# Edits to an antibody Fv against a Lachnospiraceae tail fiber domain

The target was the putative tail fiber protein gp53-like C-terminal domain-containing protein from Lachnospiraceae.

Target sequence: MLIFVIFNYIKYKKNAELNHNLGFEYGVDDNRYYKKYNNGLLEMWGSVVIDKSSGYGTITFPMDYANKAFRVFATQCYNSSAVPVMICSAQQQSTSTCIIYGRTHDGKTPSVNTTVWWNSIGYWKV

Starting antibody Fv, heavy (H:) and light (L:) variable domains: VH: QVQLKQSGPGLVQPSQSLSITCTVSGFSLTIQGVHWVRQSPGKGLEWLGVILSDGETKYNTPFTSRLSINKDNSKSQVFFKMNSLQSNDTAIYYCARGYTLTRYAFAYWGQGTLVTVSA VL: DILLTQSPVILSVSPGERVSFSCRASQSVEIYLHWYQQRTNGSPRLLIKYASSSMDGIPSRFSGSGSGTDFTLSINSVESEDIADYYCQQDEDKRATFGAGTKLELK

The predicted pose of the binder on its target:
């Protein structure tokens, strides 16, 4: 019996029904989340790894924003006392991607590859 | 985990139709489109078309008159049909899915179906 | 249509050497350029998306660079398992176009 398959199907169907009732579409693809509103608003979130060598990681959104007017906010997913706390900044690269830079308080790149949580808001149509 | 599995190998007579079924798992056809790409010695990799999550189809221009893509969301199946095959249609045919919902970076591929059109 | 020209057709190298694959677009595709590896009898494998973003599980020796019309895939130290055909593909115009490929072989 594929109980795991049946359970995932039931969860998916429930989410689709909720999207109809609330005037938005909600979903997840490869741990990237989206909430697409009928009025054109779009929210997306997920995680990205800051590469210790380059000091950045690139978000690939699960779908495109209409333009580069979107905003992205990111914070370190702290999971070890051995990893220094870092500050993140965001740079819109395209309607499909955003670059997240991570630096410690002294301006250095992280000592290890470091996970960052991000969220974003903008429009899928204008 | 995302998988795309295609129907088995095909031998097609000239002027006949090709049909391939792509069965998907690990994602829903109601949120993701499925693309078709072929690979031939003469033309290499060619994008043939897509069926989008809402059922809308887009076909590459040379194939618009003879290509039909349909799906059954509840069975997680995509159906590829191409008519009037000739010898230069001999190729490996793939179904594929994008990395994102809206762009065509093909992160997931079927195993391919070798289609031979006898001369 | 947007044409992608890959060069060279064949790269012959020794293990441990650095190699670069070139892909040139007939018009700007911004960053919408993707790289694939295809081993004998295998399906294409997406290596690099959006010019420079590596897919999960791709060895760090692979990197991509470029924007607009000129793009490069690099392997900084070739290993025997890297023997394959390499393809670029664009989707800036929401129509996928592939290059003709570059074959990587060992001397």
């Amino acid at each position: 019996m594929l109980i795991f398959v049946i359970f995932n199907y039931i969860k998916y169907k429930k989410n689709a029904e909720l999207n109809h009732n609330l005037g938005f579409e909600y979903g997840v693809d490869d741990n990237r989340y989206y909430k697409k509103y009928n009025n054109g608003l779009l929210e997306m979130w997920g995680s990205v790894v800051i590469d210790k060598s380059s000091g950045y990681g690139t978000i690939t959104f699960p779908m495109d924003y209409a333009n580069k007017a979107f905003r992205v906010f990111a914070t370190q997913c702290y999971n070890s006392s051995a990893v220094p706390v870092m500050i993140c900044s965001a740079q819109q690269q395209s309607t499909s991607t955003c670059i997240i830079y991570g630096r410690t308080h002294d301006g250095k790149t992280p000592s290890v590859n470091t996970t960052v949580w991000w969220n974003s808001i903008g429009y899928w149509k204008v | 985990q995302v998988q795309l599995k295609q129907s088995g190998p095909g031998l097609v007579q000239p002027s006949q139709s090709l049909s391939i079924t792509c069965t998907v798992s690990g994602f829903s056809l109601t949120i993701q489109g499925v693309h078709w790409v072929r690979q031939s010695p003469g033309k290499g990799l060619e994008w043939l078309g897509v069926i989008l999550s809402d059922g809308e189809t887009k076909y590459n221009t040379p194939f618009t008159s003879r290509l039909s893509i349909n799906k059954d969301n509840s069975k997680s199946q995509v159906f590829f049909k191409m008519n009037s095959l000739q010898s230069n249609d001999t190729a490996i045919y793939y179904c594929a899915r994008g990395y994102t919902l809206t762009r065509y970076a093909f992160a997931y591929w079927g195993q391919g179906t070798l289609v031979t059109v006898s001369a | 249509d947007i044409l992608l020209t890959q060069s060279p057709v064949i790269l012959s190298v020794s293990p441990g050497e650095r190699v670069s694959f070139s892909c040139r677009a007939s018009q700007s595709v911004e960053i919408y350029l993707h790289w694939y590896q295809q081993r004998t009898n295998g399906s294409p494998r997406l290596l690099i998306k959006y010019a420079s973003s590596s897919m999960d599980g791709i060895p760090s020796r692979f990197s991509g660079s470029g924007s607009g019309t000129d793009f490069t895939l690099s392997i900084n130290s070739v290993e025997s398992e890297d023997i394959a055909d390499y393809y670029c593909q664009q989707d800036e115009d929401k129509r996928a176009t592939f290059g003709a490929g570059t074959k990587l072989e060992l001397k």

Structures and binding outcomes alike were computed from predicted models; nothing here was measured in the laboratory. Residues are numbered sequentially along each chain, and binder residues carry the prefix H: or L:.

## H: threonine 100 to methionine with H: arginine 103 to lysine

The starting antibody served as the first parent sequence. Both edits fell in CDR-H3. H:Thr100 had packed against target Pro62, and H:Arg103 had formed a salt bridge with target Asp64.

Consequence of the paired edit, as predicted: weakened binding. The parent sequence was kept. H:Met100 spread over more of the target, touching Thr60 through Asp64 and Ser96, and H:Lys103 kept the salt bridge. Neighbors paid a price, however: H:Thr102 lost its packing on Met63 and one of its hydrogen bonds to Asp64. Those losses may have outweighed the added contact, but the pair does not show which edit was responsible.

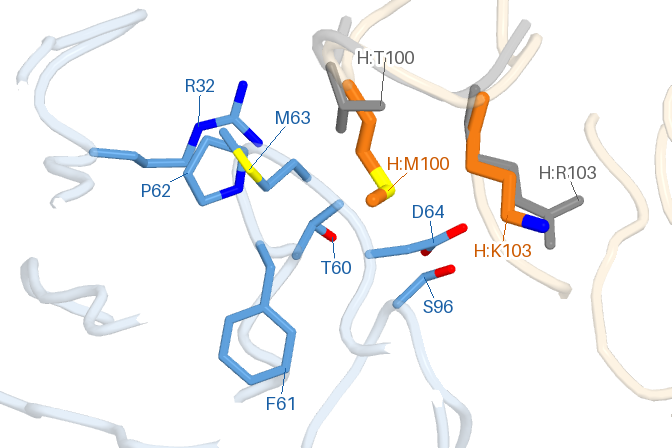
H: threonine 100 to methionine and H: arginine 103 to lysine, near target Pro62, Met63 and Asp64; old side chains are gray, new ones orange and target residues blue. Here and below, any dashes link polar atoms that lie close in one sampled model; some don't hold up in repeat predictions, and the text doesn't count them.

## H: leucine 101 to glutamine with H: threonine 102 to isoleucine

These edits sat at the center of CDR-H3. H:Leu101 had packed on target Asp29, Tyr34 and Pro62, and its backbone had paired with that of Pro62. H:Thr102 had packed on Met63 and hydrogen-bonded to both the backbone and the side chain of Asp64.

A quick pass on the pair suggested that it would hurt binding badly, so the parent sequence stood. The model no longer placed either new residue reliably against the target, leaving no contacts to compare. A plausible reading is a mismatch of polarity at both positions: glutamine brought a polar group to a greasy contact, while isoleucine could not make the side-chain hydrogen bonds of threonine. The two effects were not separated.

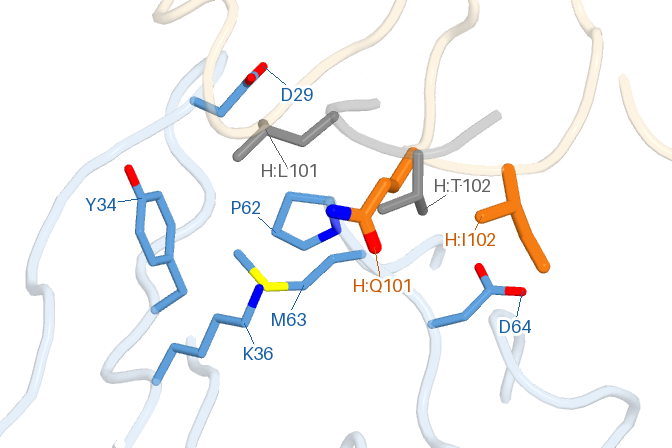
H: leucine 101 to glutamine and H: threonine 102 to isoleucine, near target Tyr34, Pro62, Met63 and Asp64.

## H: tyrosine 99 to phenylalanine

H:Tyr99, also in CDR-H3, had packed on target Arg32 and Thr60, while its backbone hydrogen-bonded to Arg32. The edit removed only the side chain's hydroxyl.

Relative to the parent sequence, the phenylalanine variant was predicted to be an equivalent binder of the target, and it was not carried forward. Every contact listed for the tyrosine remained. The aromatic ring and the backbone probably did most of the work here, with the hydroxyl adding little in this parent.

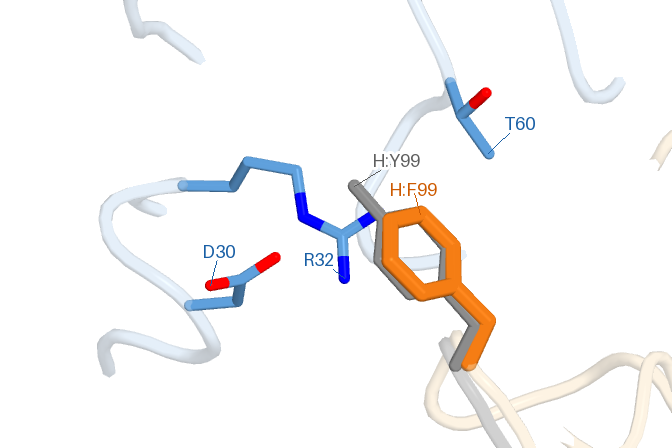
H: tyrosine 99 to phenylalanine, beside target Asp30, Arg32 and Thr60.

## L: lysine 49 to tyrosine

L:Lys49 was a framework residue next to CDR-L2, and its side chain had packed on target Thr60.

The tyrosine variant was predicted to bind the target more avidly than the parent sequence, and it became the new parent. L:Tyr49 still packed on Thr60 and added a hydrogen bond to it. Some contacts elsewhere disappeared, including the hydrogen bond from H:Gln32 to Asp29. An aromatic ring with a hydroxyl probably suited the small, polar threonine better than a flexible charged chain did.

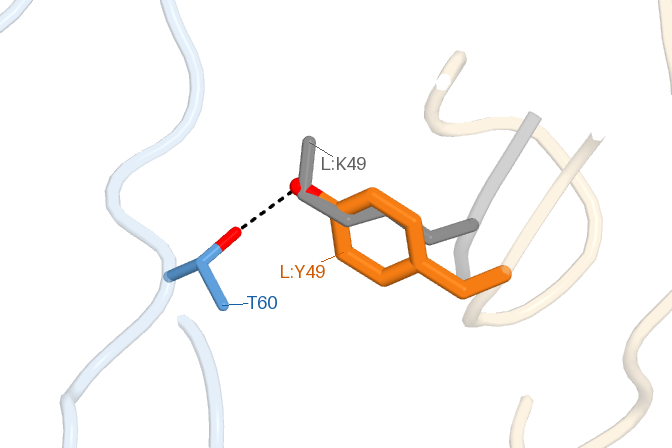
L: lysine 49 to tyrosine, facing target Thr60.

## L: serine 52 to threonine with L: serine 53 to glutamine

Both serines lay in CDR-L2, and neither had held a steady contact with the target.

Consequence of the paired edit, as predicted: strengthened binding. Both changes were carried forward. L:Gln53 now packed on target Thr58, whereas L:Thr52 still made no steady contact. The longer glutamine side chain could reach a surface that serine could not, which is the likelier source of the gain, although neither edit was tried alone.

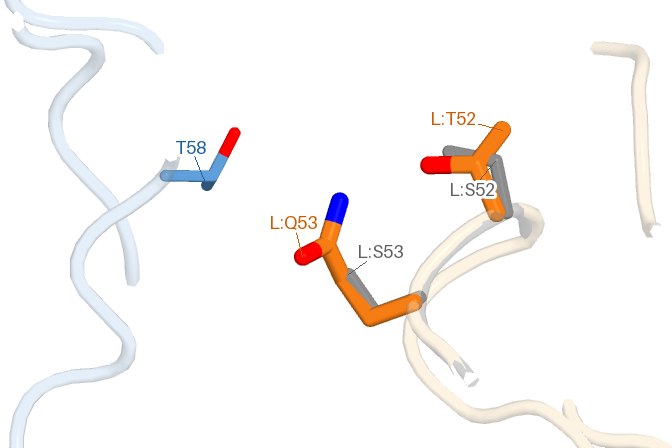
L: serine 52 to threonine and L: serine 53 to glutamine, near target Thr58.

## H: threonine 102 to lysine

In the new parent sequence, H:Thr102 still packed on target Met63 and hydrogen-bonded to the backbone and side chain of Asp64.

A quick pass on this edit suggested that it would hurt binding, and threonine was retained. H:Lys102 lost all of those contacts and came close to target Lys36, a residue of the same charge. H:Leu101 also lost its packing on Met63. Repulsion between the two lysines, together with the missing hydrogen bonds, would account for the result.

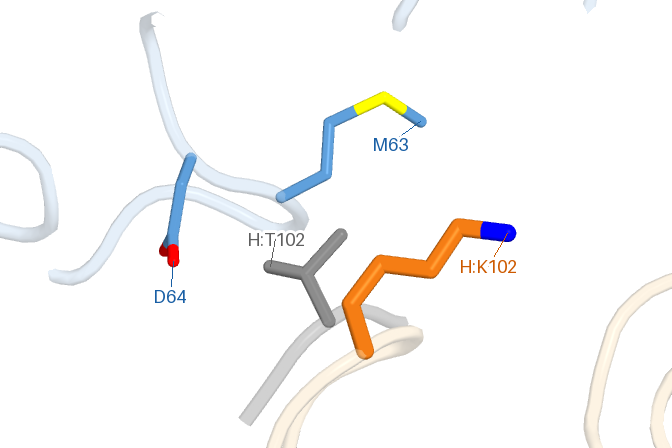
H: threonine 102 to lysine, near target Met63 and Asp64.

## H: arginine 103 to glutamate

H:Arg103, near the end of the CDR-H3 contact region, had formed a salt bridge with target Asp64. The edit reversed its charge.

Relative to the parent sequence, the glutamate variant was predicted to be a much poorer binder of the target, and arginine was kept. The model gave no trustworthy placement for H:Glu103 at the interface. Setting an acid where a base had faced Asp64 would replace attraction with repulsion, the probable cause of the loss.

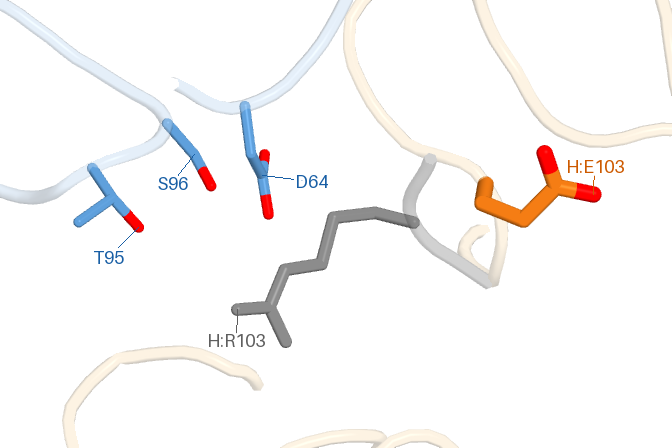
H: arginine 103 to glutamate, with the variant laid onto the earlier design's pose, near target Asp64, Thr95 and Ser96.

## L: tyrosine 32 to tryptophan

L:Tyr32, in CDR-L1, had hydrogen-bonded to target Thr95 and Ser96 and packed on Ser96.

The tryptophan variant was predicted to bind the target less avidly than the parent sequence, which remained in place. L:Trp32 still packed on Ser96 but made neither hydrogen bond. On the heavy chain, H:Tyr99 also lost a hydrogen bond to Asp30. Beside small polar residues, a larger ring probably did not make up for the lost hydroxyl.

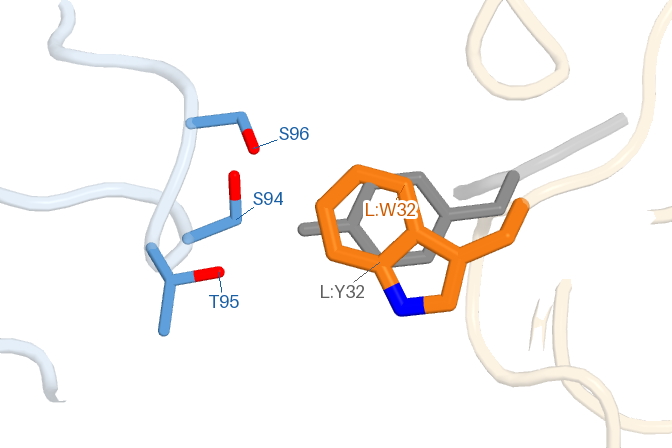
L: tyrosine 32 to tryptophan, beside target Ser94, Thr95 and Ser96.

## H: tyrosine 99 to aspartate

By this stage the H:Tyr99 side chain hydrogen-bonded to target Asp30 as well as packing on Arg32 and Thr60. Its backbone still hydrogen-bonded to Arg32.

Consequence of this edit, as predicted: severely weakened binding. Tyrosine was retained. H:Asp99 kept only the backbone hydrogen bond, and L:Tyr49 lost its own hydrogen bond to Thr60. A few new contacts formed elsewhere without rescuing the prediction. The loss of the aromatic ring, which phenylalanine had preserved, is the likeliest explanation.

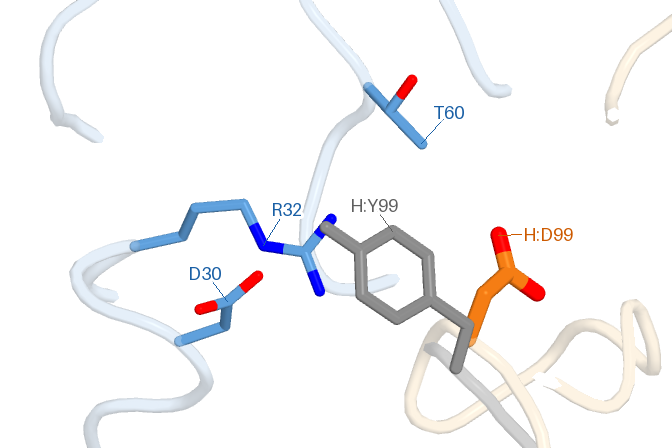
H: tyrosine 99 to aspartate, near target Asp30, Arg32 and Thr60.

## L: tyrosine 49 to glutamine

L:Tyr49, introduced earlier in place of lysine, was packing on target Thr60 and hydrogen-bonding to it.

A quick pass on this edit suggested that it would hurt binding badly, so tyrosine stayed. L:Gln49 made only slight contact with Thr60. L:Gln53 gained a hydrogen bond to the same threonine, and L:Tyr50 packed on it, but neither was enough to offset the change in the prediction. Glutamine is polar but has no ring, which suggests that the aromatic surface mattered at this position.

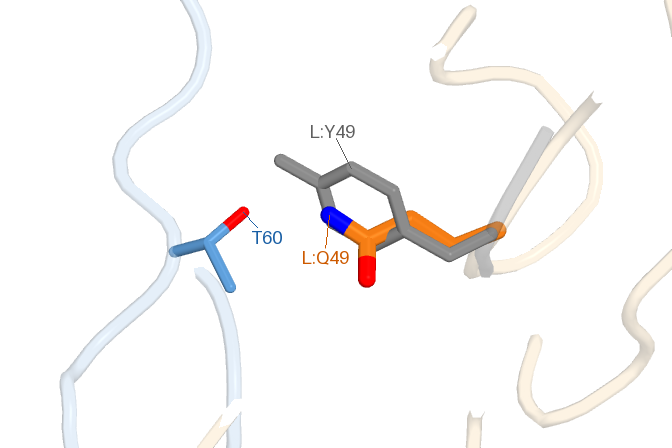
L: tyrosine 49 to glutamine, facing target Thr60.

## H: glutamine 32 to tryptophan

H:Gln32, in CDR-H1, had only grazed target Asp29 in this parent, its earlier hydrogen bond having gone.

Relative to the parent sequence, the tryptophan variant was predicted to be a better binder of the target, and the edit was carried forward. H:Trp32 packed firmly on Asp29, and H:Tyr99 added packing on Asp30, although H:Leu101 lost its packing on Pro62. The larger side chain probably helped by covering surface that glutamine had left largely untouched.

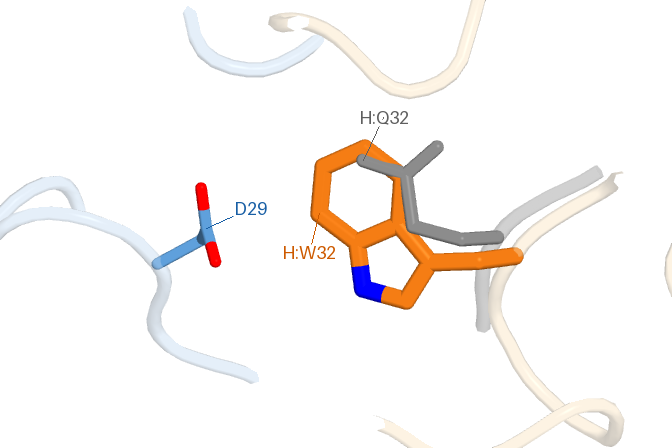
H: glutamine 32 to tryptophan, beside target Asp29.

## H: tryptophan 32 to tyrosine with L: tyrosine 32 to asparagine

These edits shared a residue number but lay on different chains. H:Trp32 had packed on target Asp29. L:Tyr32 had packed on Ser96 and hydrogen-bonded to it.

The double variant was predicted to bind the target far less avidly than the parent sequence, and neither edit was kept. H:Tyr32 still packed on Asp29 and gained a hydrogen bond to it, whereas L:Asn32 held no steady contact. The loss of the light-chain ring is therefore the more likely cause, but the pair leaves the heavy-chain edit's share unknown.

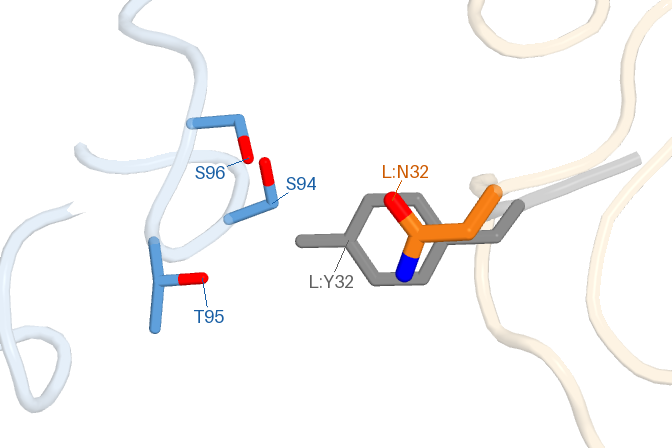
L: tyrosine 32 to asparagine, the light-chain half of the pair, near target Ser94, Thr95 and Ser96.

## L: tyrosine 50 to phenylalanine

L:Tyr50, in CDR-L2, had packed on target Ser96 and Thr97 without a hydrogen bond to the target.

Consequence of this edit, as predicted: preserved binding. With no gain to justify a change, the parent sequence was kept. L:Phe50 retained both contacts and also packed on Thr60. The ring appeared to be what counted, since removing the hydroxyl cost no contact.

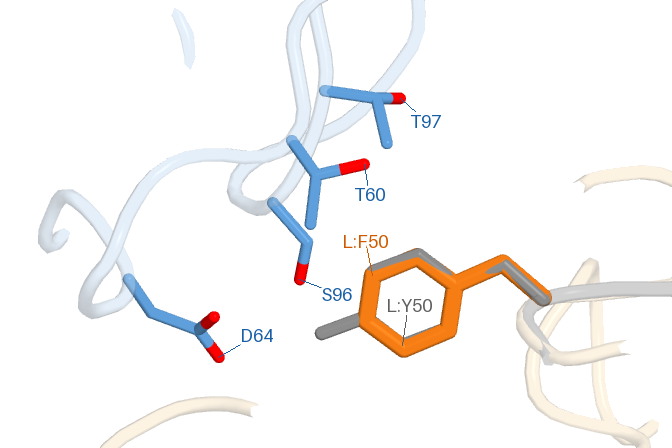
L: tyrosine 50 to phenylalanine, near target Thr60, Ser96 and Thr97.

## H: arginine 97 to histidine

H:Arg97, at the start of the CDR-H3 contact region, had formed a salt bridge with target Asp29.

A quick pass on this edit suggested that it would hurt binding badly, and arginine was retained. H:His97 made no steady contact with the target, and H:Tyr99 lost both its hydrogen bond to Asp30 and its packing there. Histidine is shorter than arginine and often uncharged, so it was probably a poor substitute as a partner for an acid.

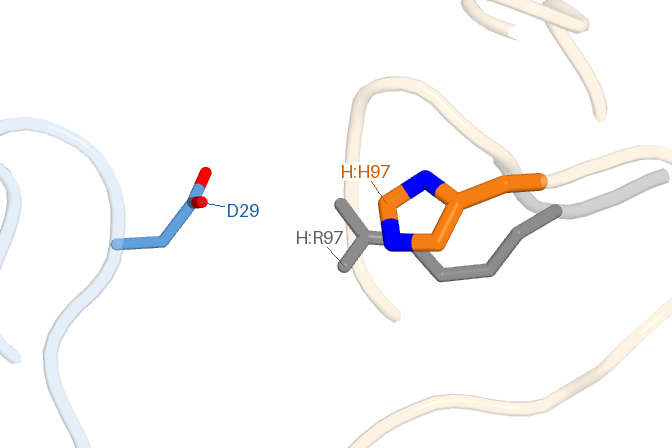
H: arginine 97 to histidine, facing target Asp29.

## L: isoleucine 31 to tyrosine

L:Ile31, in CDR-L1, had made only slight contact with target Ser94 and Thr97.

Relative to the parent sequence, the tyrosine variant was predicted to be a poorer binder of the target, and isoleucine stayed. L:Tyr31 merely grazed Gln93 instead. Contacts this faint, before and after, do not explain the result.

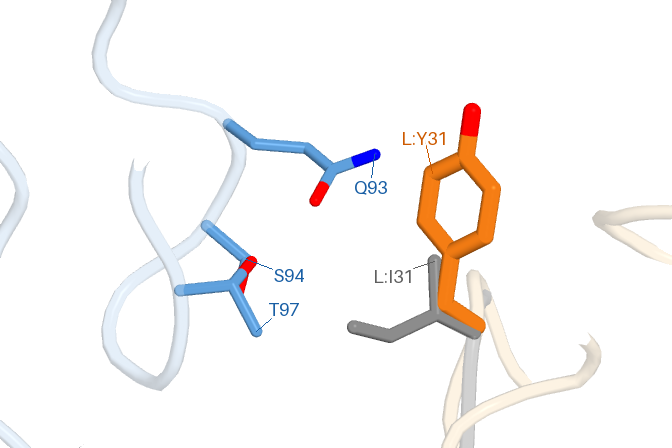
L: isoleucine 31 to tyrosine, near target Gln93, Ser94 and Thr97.

## The best design

The best design combined H: glutamine 32 to tryptophan, L: lysine 49 to tyrosine, L: serine 52 to threonine and L: serine 53 to glutamine. It was predicted to bind far better than the starting antibody.

Best design, heavy and light variable domains: VH: QVQLKQSGPGLVQPSQSLSITCTVSGFSLTIWGVHWVRQSPGKGLEWLGVILSDGETKYNTPFTSRLSINKDNSKSQVFFKMNSLQSNDTAIYYCARGYTLTRYAFAYWGQGTLVTVSA VL: DILLTQSPVILSVSPGERVSFSCRASQSVEIYLHWYQQRTNGSPRLLIYYATQSMDGIPSRFSGSGSGTDFTLSINSVESEDIADYYCQQDEDKRATFGAGTKLELK

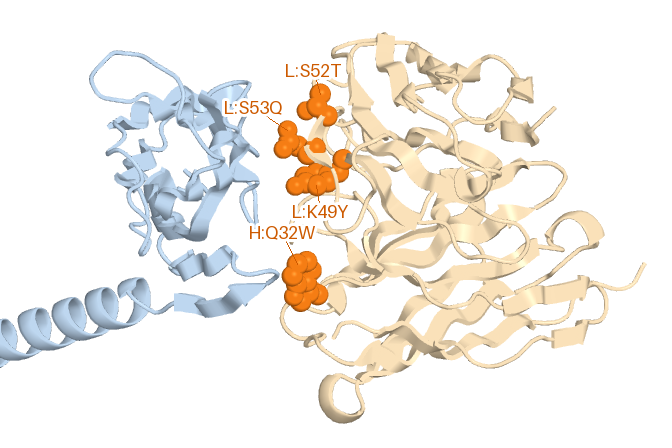
The whole complex, with the target in pale blue, the binder in pale orange and the side chains that differ from the start shown as orange spheres.

## What this target wants from a binder

The predictions favored a CDR-H3 that meets the target's acids with bases. H:Arg97 faced Asp29 and H:Arg103 faced Asp64; histidine at the first position and glutamate at the second were both predicted to be very costly. Lysine at 103 kept its salt bridge but was tried only alongside another edit, so its own effect remains open.

Between those arginines, the predictions favored an aromatic residue at H:99, where phenylalanine matched tyrosine and aspartate failed. They also favored a small hydrogen-bonding residue at H:102, where lysine was predicted to do worse. Keeping leucine at H:101 is a reasonable but less certain choice, because its only replacement came with a second edit.

On the light chain, the predictions favored tyrosine at 49, over both lysine and glutamine, and tyrosine at 32, over tryptophan. An aromatic ring was enough at 50. Glutamine at 53 probably helped by reaching Thr58, though it arrived together with threonine at 52. On the heavy chain, tryptophan at 32 was favored over glutamine for covering Asp29.

The patterns to avoid were acids facing Asp30 or Asp64, a lysine near Lys36, and the loss of aromatic rings around Thr60 and Ser96. One feature was never tested: L:Asp56 in the best design lies near target Asp30, a pairing of like charges that may leave room for improvement.